The target is a bacterial DUF6980 domain-containing protein.

Target sequence: MTKHCCDQMTYHANLTCEIHKNLFDCPDKLIIFHEEDCEYGLIIHDGGSSTIEIMFCPWCGINLGY

Starting antibody Fv, with its heavy chain (HC) and light chain (LC) each numbered sequentially: VH: QVQLVQSGAEVKKPGSSVKVSCKTSGGDFSKYPTNWVRQAPGQGPEWMGRVNPKKGITNYAQKFQGRITITADKSTSTAYMELSSLTSEDTAIYYCARNLSPFQPFAFQYWGQGTLVTVSS VL: QSVLTQPPSASGTPGQRVTISCSGSSSDIRFDYVNWYQHLPGTAPKLLMSSDSDRTSGVPARFSGSKSGTSASLAISGLRSEDEADYYCASASGNTNRLVFGGGTKLTVL

All structures and binding outcomes here are computational predictions, and none has been measured.

## Variant 1: HC F103G and LC Y33W

The starting design is the first template. Its HC F103 rests against target T2, H4 and F33 and shares a backbone hydrogen bond with C5. LC Y33 lies along target K3 through D7 and hydrogen bonds to D7 and T10.

Adding HC F103G and LC Y33W should make predicted binding weaker. No reliable bound structure emerges. Glycine removes a packing surface and tryptophan replaces a hydroxyl-bearing ring with a bulkier one, so either could be responsible.

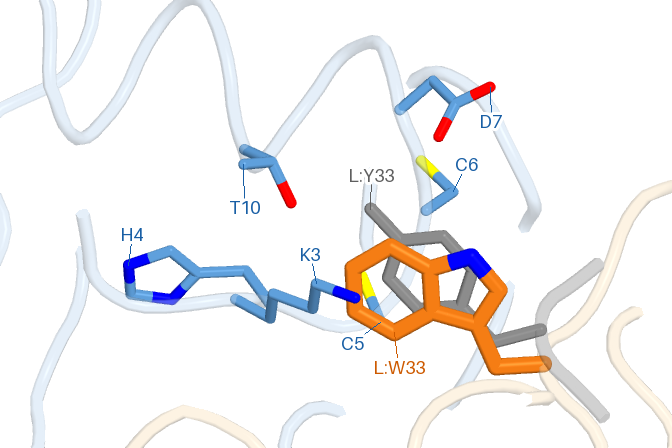
LC Y33W beside target K3 through D7 and T10, with the old side chain gray, the new one orange and target residues blue. Each close-up shows one of several predicted models, with close polar atoms joined by dashes; the text follows the consensus of the predictions, so the two can differ.

## Variant 2: HC F106T and LC Y33V

Two aromatic residues become small, branched ones: HC F106, which grazes target I62 and N63, and LC Y33, which covers target K3 through D7. For this variant, the computed strength of binding shrinks. Its placement is uncertain. Valine cannot supply tyrosine's reach or side-chain hydrogen bonds, though the HC mutation may also contribute.

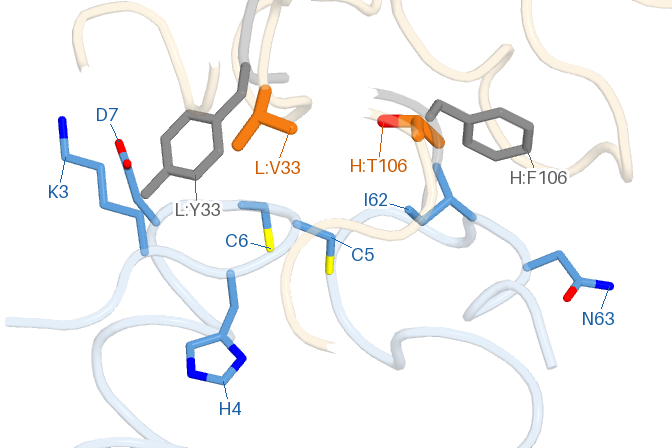
LC Y33V and HC F106T with target K3 through D7, I62 and N63.

## Variant 3: HC P105W and LC D32W

HC P105 sits against target L64 and G65, while LC D32 only brushes target C60. If the binder takes on tryptophan at both positions, its engagement is predicted to be impaired. The complex cannot be modelled with confidence. Crowding by either large indole ring is a plausible cause.

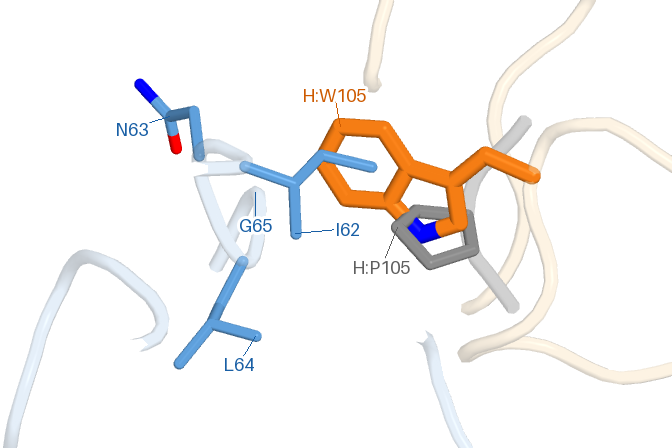
HC P105W with target I62 through G65.

## Variant 4: HC Q104W and HC F106D

HC Q104 hydrogen bonds to the backbone of target K3 and leans on H4, while HC F106 lightly touches target I62 and N63. Adding HC Q104W and F106D is expected to weaken binding.

The binder shifts: the tryptophan meets target C5 and Y66, and the aspartate finds no lasting partner. HC K54, K55 and I57 make new contacts, but HC R50 loses its hydrogen bond to target N63, and HC K55 its salt bridges to target E39 and E53. The new arrangement apparently fails to repay those losses.

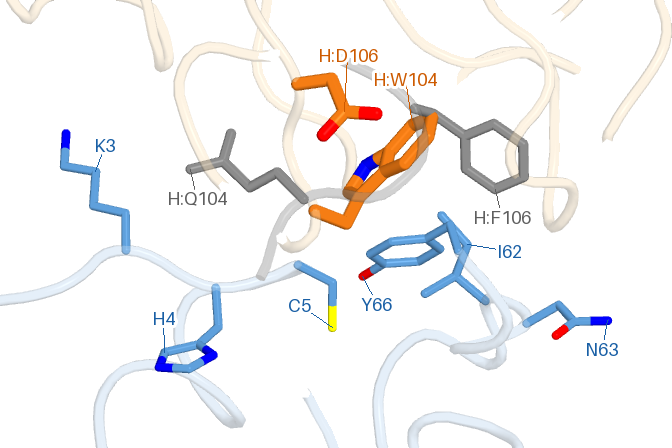
HC Q104W and F106D with target K3, H4, C5, I62, N63 and Y66.

## Variant 5: HC P105M

This mutation alone replaces the proline lying against target L64 and G65. For the HC P105M variant, the predicted strength of binding shrinks. There is no dependable structure to inspect. Proline restricts the backbone, so it may hold the CDR-H3 loop in a shape that flexible methionine does not maintain.

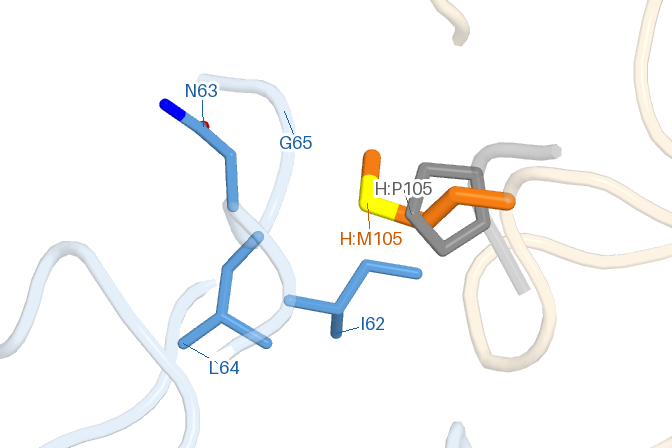
HC P105M with target I62 through G65.

## Variant 6: LC S93D

LC S93 just reaches target I62. If the binder takes on LC S93D, its modelled engagement will likely be preserved. The aspartate is equally peripheral, which may explain why its charge is tolerated, although HC K55 stops resting on target Y66. The starting design remains the template.

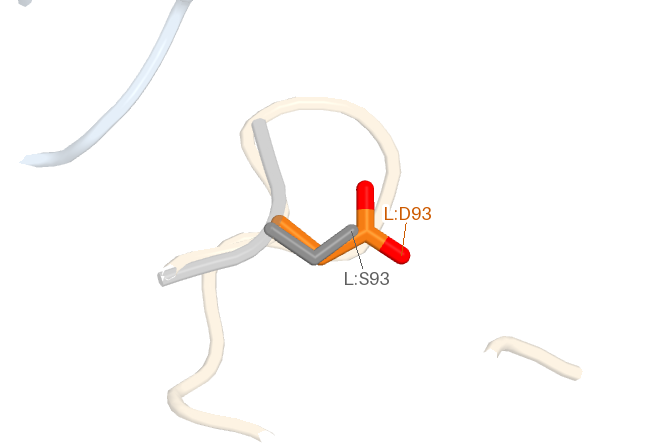
LC S93D, with no target residue close enough to draw.

## Variant 7: LC D32H

LC D32, in CDR-L1, makes only glancing contact with target C60. Adding LC D32H should make predicted binding tighter, and it joins the template.

The histidine lies against target C60 and hydrogen bonds to its backbone. HC P105 gains contact with target I62, while LC A92 loses it and HC K55 leaves target Y66. A compact ring offering both a flat surface and a polar nitrogen probably suits this loop better than a short carboxylate.

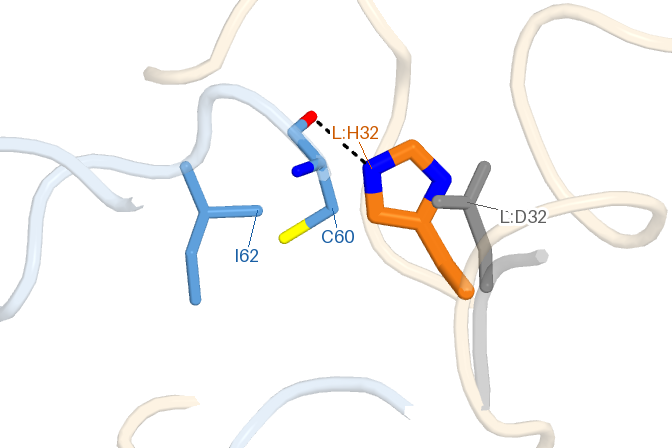
LC D32H with target C60 and I62.

## Variant 8: HC P105A and LC S51N

HC P105 now contacts target I62 and L64, and LC S51 touches target K3. For the variant with alanine and asparagine in their places, computed binding strength falls.

The asparagine keeps the K3 contact, but the alanine scarcely reaches I62. HC R50 lets go of target N63 and HC P102 of target F33, although HC P33 gains target Y66. Since methionine also fared worse at HC 105, losing proline is the likelier cause.

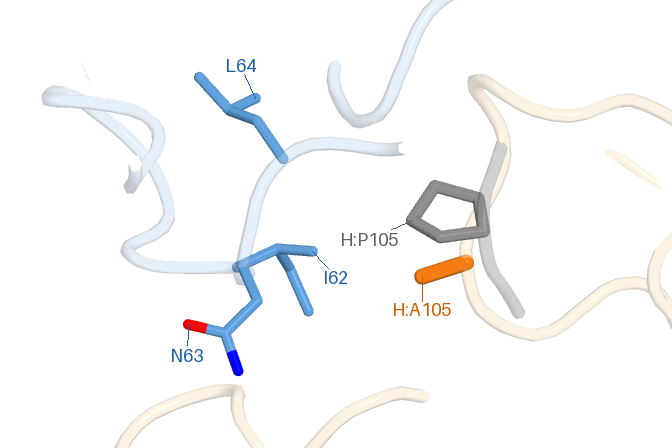
HC P105A with target I62, N63 and L64.

## Variant 9: HC N52D and LC N97H

HC N52 hydrogen bonds to the backbone of target G65 and Y66 and rests on Y66. LC N97 skims target F56 and N63. If the binder takes on HC N52D and LC N97H, its engagement is expected to be severely impaired.

No trustworthy complex results. Aspartate lacks asparagine's hydrogen bond donor and brings negative charge toward the end of the target chain, which could be costly, but the histidine's effect cannot be separated out.

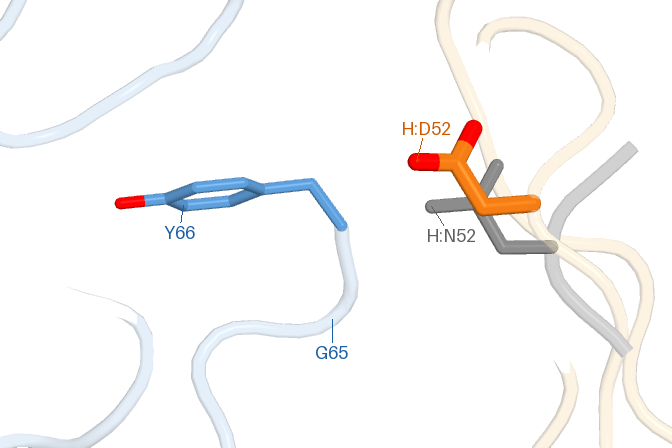
HC N52D with target G65 and Y66.

## Variant 10: LC A92R and LC N97F

Both CDR-L3 positions make marginal contacts, LC A92 with target I62 and LC N97 with target F56 and N63. Adding LC A92R and N97F should make predicted binding much weaker. The binder's position is unresolved. A long, charged arginine or a rigid phenyl ring may fit poorly beside this target loop.

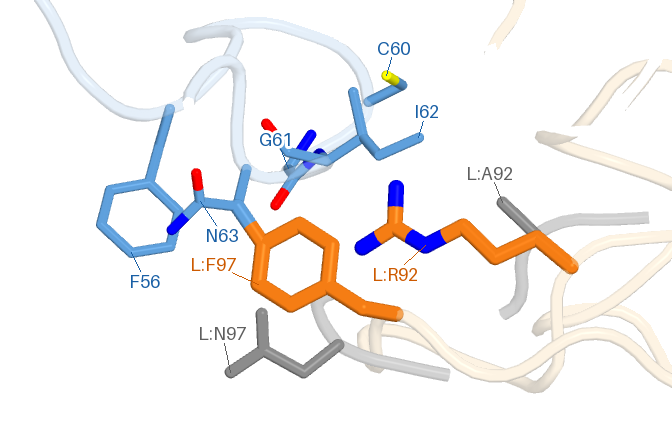
LC A92R and N97F with target F56 and C60 through N63.

## Variant 11: HC Q104S and LC H32L

HC Q104 lies across target K3 and H4 and bonds to the K3 backbone. LC H32 both touches and hydrogen bonds to target C60. For this variant, the modelled strength of binding shrinks.

The serine hardly reaches K3, and the leucine touches C60 without a hydrogen bond. CDR-H2 contacts also rearrange, with HC K54 losing a salt bridge to target E39. Each mutation gives up a bond to the target backbone, so both may contribute.

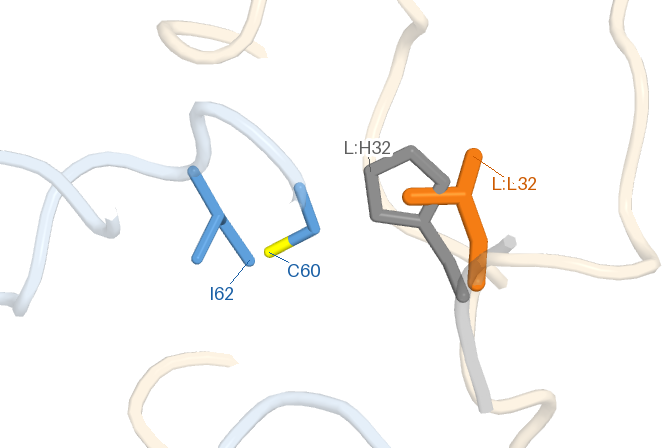
LC H32L with target C60 and I62.

## Variant 12: LC F31I and LC A92P

LC F31 grazes target C6 and C60, and LC A92 grazes target I62. If the binder takes on LC F31I and A92P, its predicted engagement will likely be enhanced. Both are carried forward.

The isoleucine settles against target C60 and the proline against I62, although HC R50 no longer packs against target N63. Closer nonpolar fit is the probable benefit, with each mutation's share unknown. Isoleucine is smaller than phenylalanine yet makes firmer contact, a reminder to consider shape as well as size.

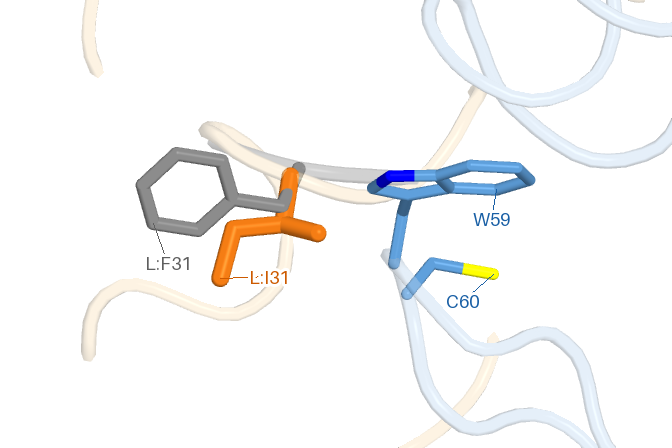
LC F31I with target W59 and C60.

## Variant 13: HC I57T and HC F103E

HC I57 brushes target M55 and Y66. HC F103 contacts target T2, H4 and F33, with its backbone bonded to C5. Adding HC I57T and F103E is expected to tighten binding, and both enter the template.

The threonine hydrogen bonds to the backbone of target Y66, while the glutamate retains phenylalanine's contacts, suggesting that they need no ring. HC R50 gains a bond to the target N63 backbone, HC Q104 trades its bond to target K3 for packing, and HC P102 leaves target F33. The new hydrogen bonds may explain the pair's advantage.

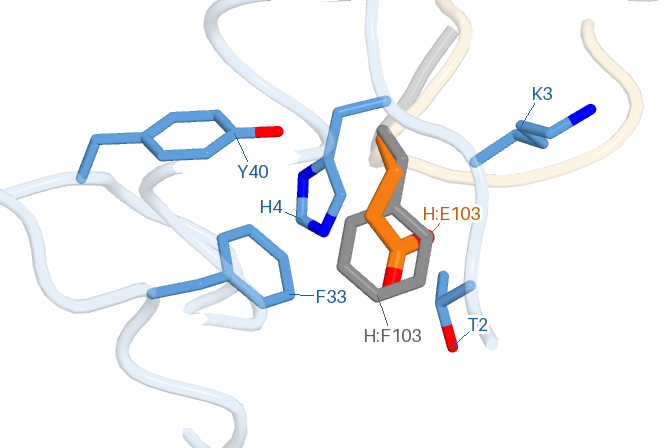
HC F103E with target T2, K3, H4, F33 and Y40.

## Variant 14: LC Y33H

LC Y33 currently covers target K3, C5, C6 and D7, with hydrogen bonds to C6, D7 and T10. For the LC Y33H variant, the predicted strength of binding shrinks sharply.

Histidine touches target C5 and C6 and bonds to D7 and the H4 backbone, but misses K3 and T10. LC I31 also loses target C60. The smaller ring seems unable to span the patch that tyrosine covers.

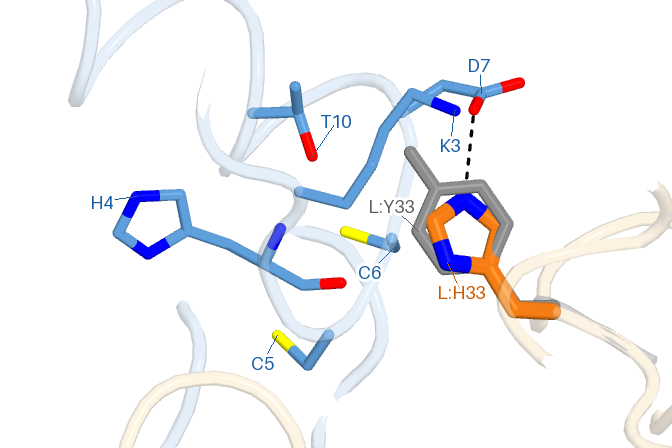
LC Y33H with target K3 through D7 and T10.

## Variant 15: LC S93D and LC N97Q

In this template, LC S93 has no persistent target contact and LC N97 rests on target N63. If the binder takes on LC S93D and N97Q, its engagement is predicted to be enhanced. This variant becomes the template.

The glutamine contacts target F56, I62 and N63 and hydrogen bonds to the backbone of G61 and N63, although LC Y33 loses its bond to target C6. The aspartate finds no partner and made little difference alone in variant 6. The gain therefore probably comes from glutamine, whose extra methylene extends the amide's reach.

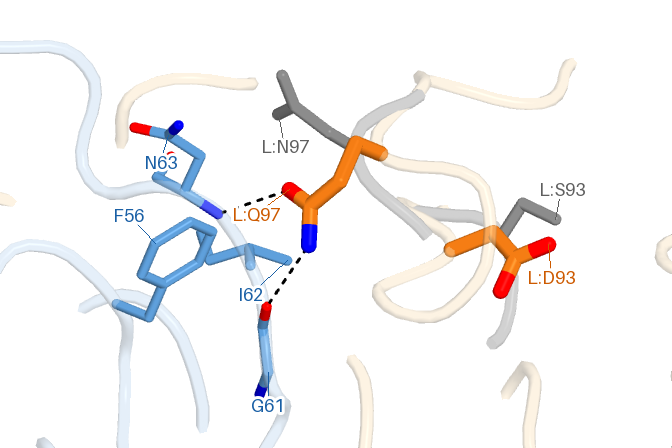
LC N97Q and S93D with target F56, G61, I62 and N63.

## Variant 16: LC S53D and LC G94S

LC S53 makes no lasting target contact, while LC G94 skims target C60, G61 and I62. Adding LC S53D and G94S should make computed binding weaker.

The aspartate just reaches target K3 and the serine meets G61. LC D52 is no longer near the like charge of target D7, but LC Q97 loses its packing against target N63. Replacing glycine may disturb CDR-L3, though these mixed changes give no clear explanation.

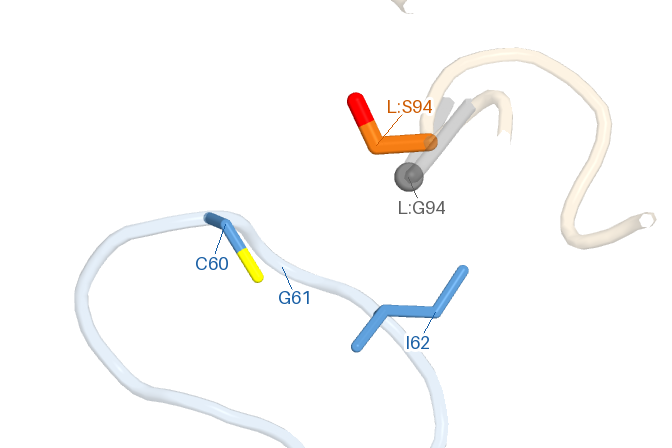
LC G94S with target C60, G61 and I62.

## Variant 17: HC Q104S and LC D28N

HC Q104 lies against target K3 and H4, whereas LC D28 has no regular target partner. For this variant, the expected strength of binding drops steeply.

The serine bonds to the target K3 backbone but gives up the packing, and the asparagine remains unengaged. HC E103 loses its backbone bond to target C5, and LC Q97 leaves target F56. New salt bridges from HC K54 and K55 to target D37 and E53 apparently cannot compensate. Shortening HC 104 may loosen CDR-H3, though LC D28N could act indirectly.

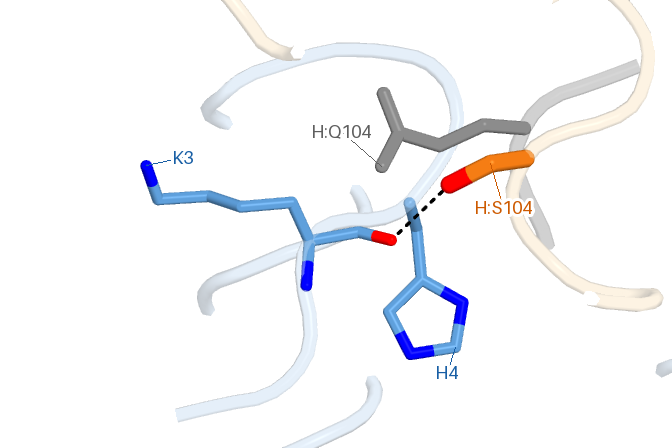
HC Q104S with target K3 and H4.

## Variant 18: LC Y33R

LC Y33 spans target K3, C5, C6 and D7 and hydrogen bonds to D7 and T10. If the binder takes on LC Y33R, its modelled engagement will likely be impaired.

Arginine forms a salt bridge with target D7, bonds to T10 and the H4 and C6 backbones, and still touches C5 and C6. However, it no longer packs against K3 or D7, and HC Q104 swaps its own packing for hydrogen bonds. These polar gains seem not to replace the fit of tyrosine's ring.

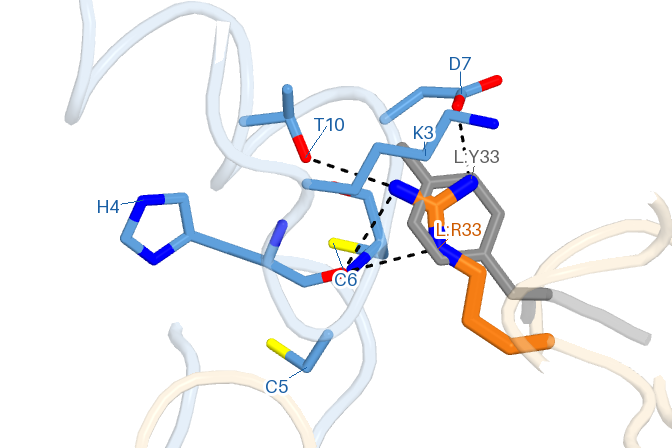
LC Y33R with target K3 through D7 and T10.

## What the predictions favor

The best design is variant 15, which is predicted to bind far better than the start and has a confidently modelled interface. It carries HC I57T and F103E with LC F31I, D32H, A92P, S93D and N97Q.

Final sequence: VH: QVQLVQSGAEVKKPGSSVKVSCKTSGGDFSKYPTNWVRQAPGQGPEWMGRVNPKKGTTNYAQKFQGRITITADKSTSTAYMELSSLTSEDTAIYYCARNLSPEQPFAFQYWGQGTLVTVSS VL: QSVLTQPPSASGTPGQRVTISCSGSSSDIRIHYVNWYQHLPGTAPKLLMSSDSDRTSGVPARFSGSKSGTSASLAISGLRSEDEADYYCASPDGNTQRLVFGGGTKLTVL

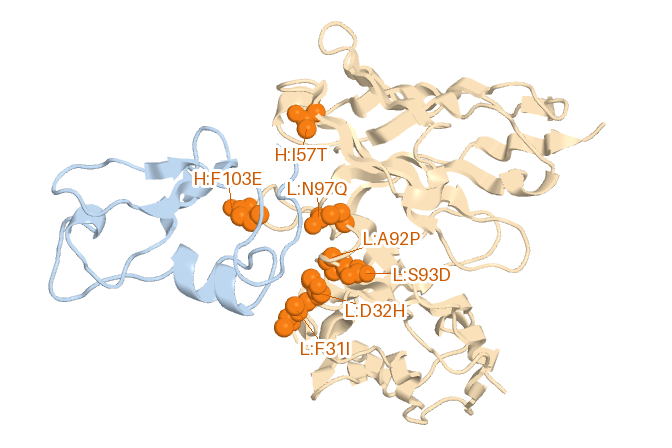
The final complex, with the target pale blue, the binder pale orange and side chains that differ from the start as orange spheres.

Along the target's N-terminal segment, the predictions favor tyrosine at LC 33, combining broad packing with hydrogen bonds to target D7 and T10. They also favor glutamine at HC 104 against target K3 and H4. HC 103 can be glutamate or phenylalanine, either of which packs while its backbone bonds to target C5. The acidic LC D54 pairs with target K3.

Around target C60 through N63, the preference is for compact side chains that fit closely: isoleucine, histidine and proline at LC 31, 32 and 92, with glutamine at LC 97 reaching the backbone. In CDR-H2, the polar HC R50, N52 and T57 bond to the target's C-terminal backbone, and the basic HC K54 and K55 pair with target E39.

The predictions argue most directly against replacing LC Y33 or HC P105, the latter perhaps for its effect on loop shape. Paired mutations suggest, less certainly, avoiding glycine at HC 103, serine or tryptophan at HC 104, small polar residues at HC 106, aspartate at HC 52, arginine at LC 92 and rings at LC 97. Added salt bridges do not improve the predictions where existing packing is lost along the way.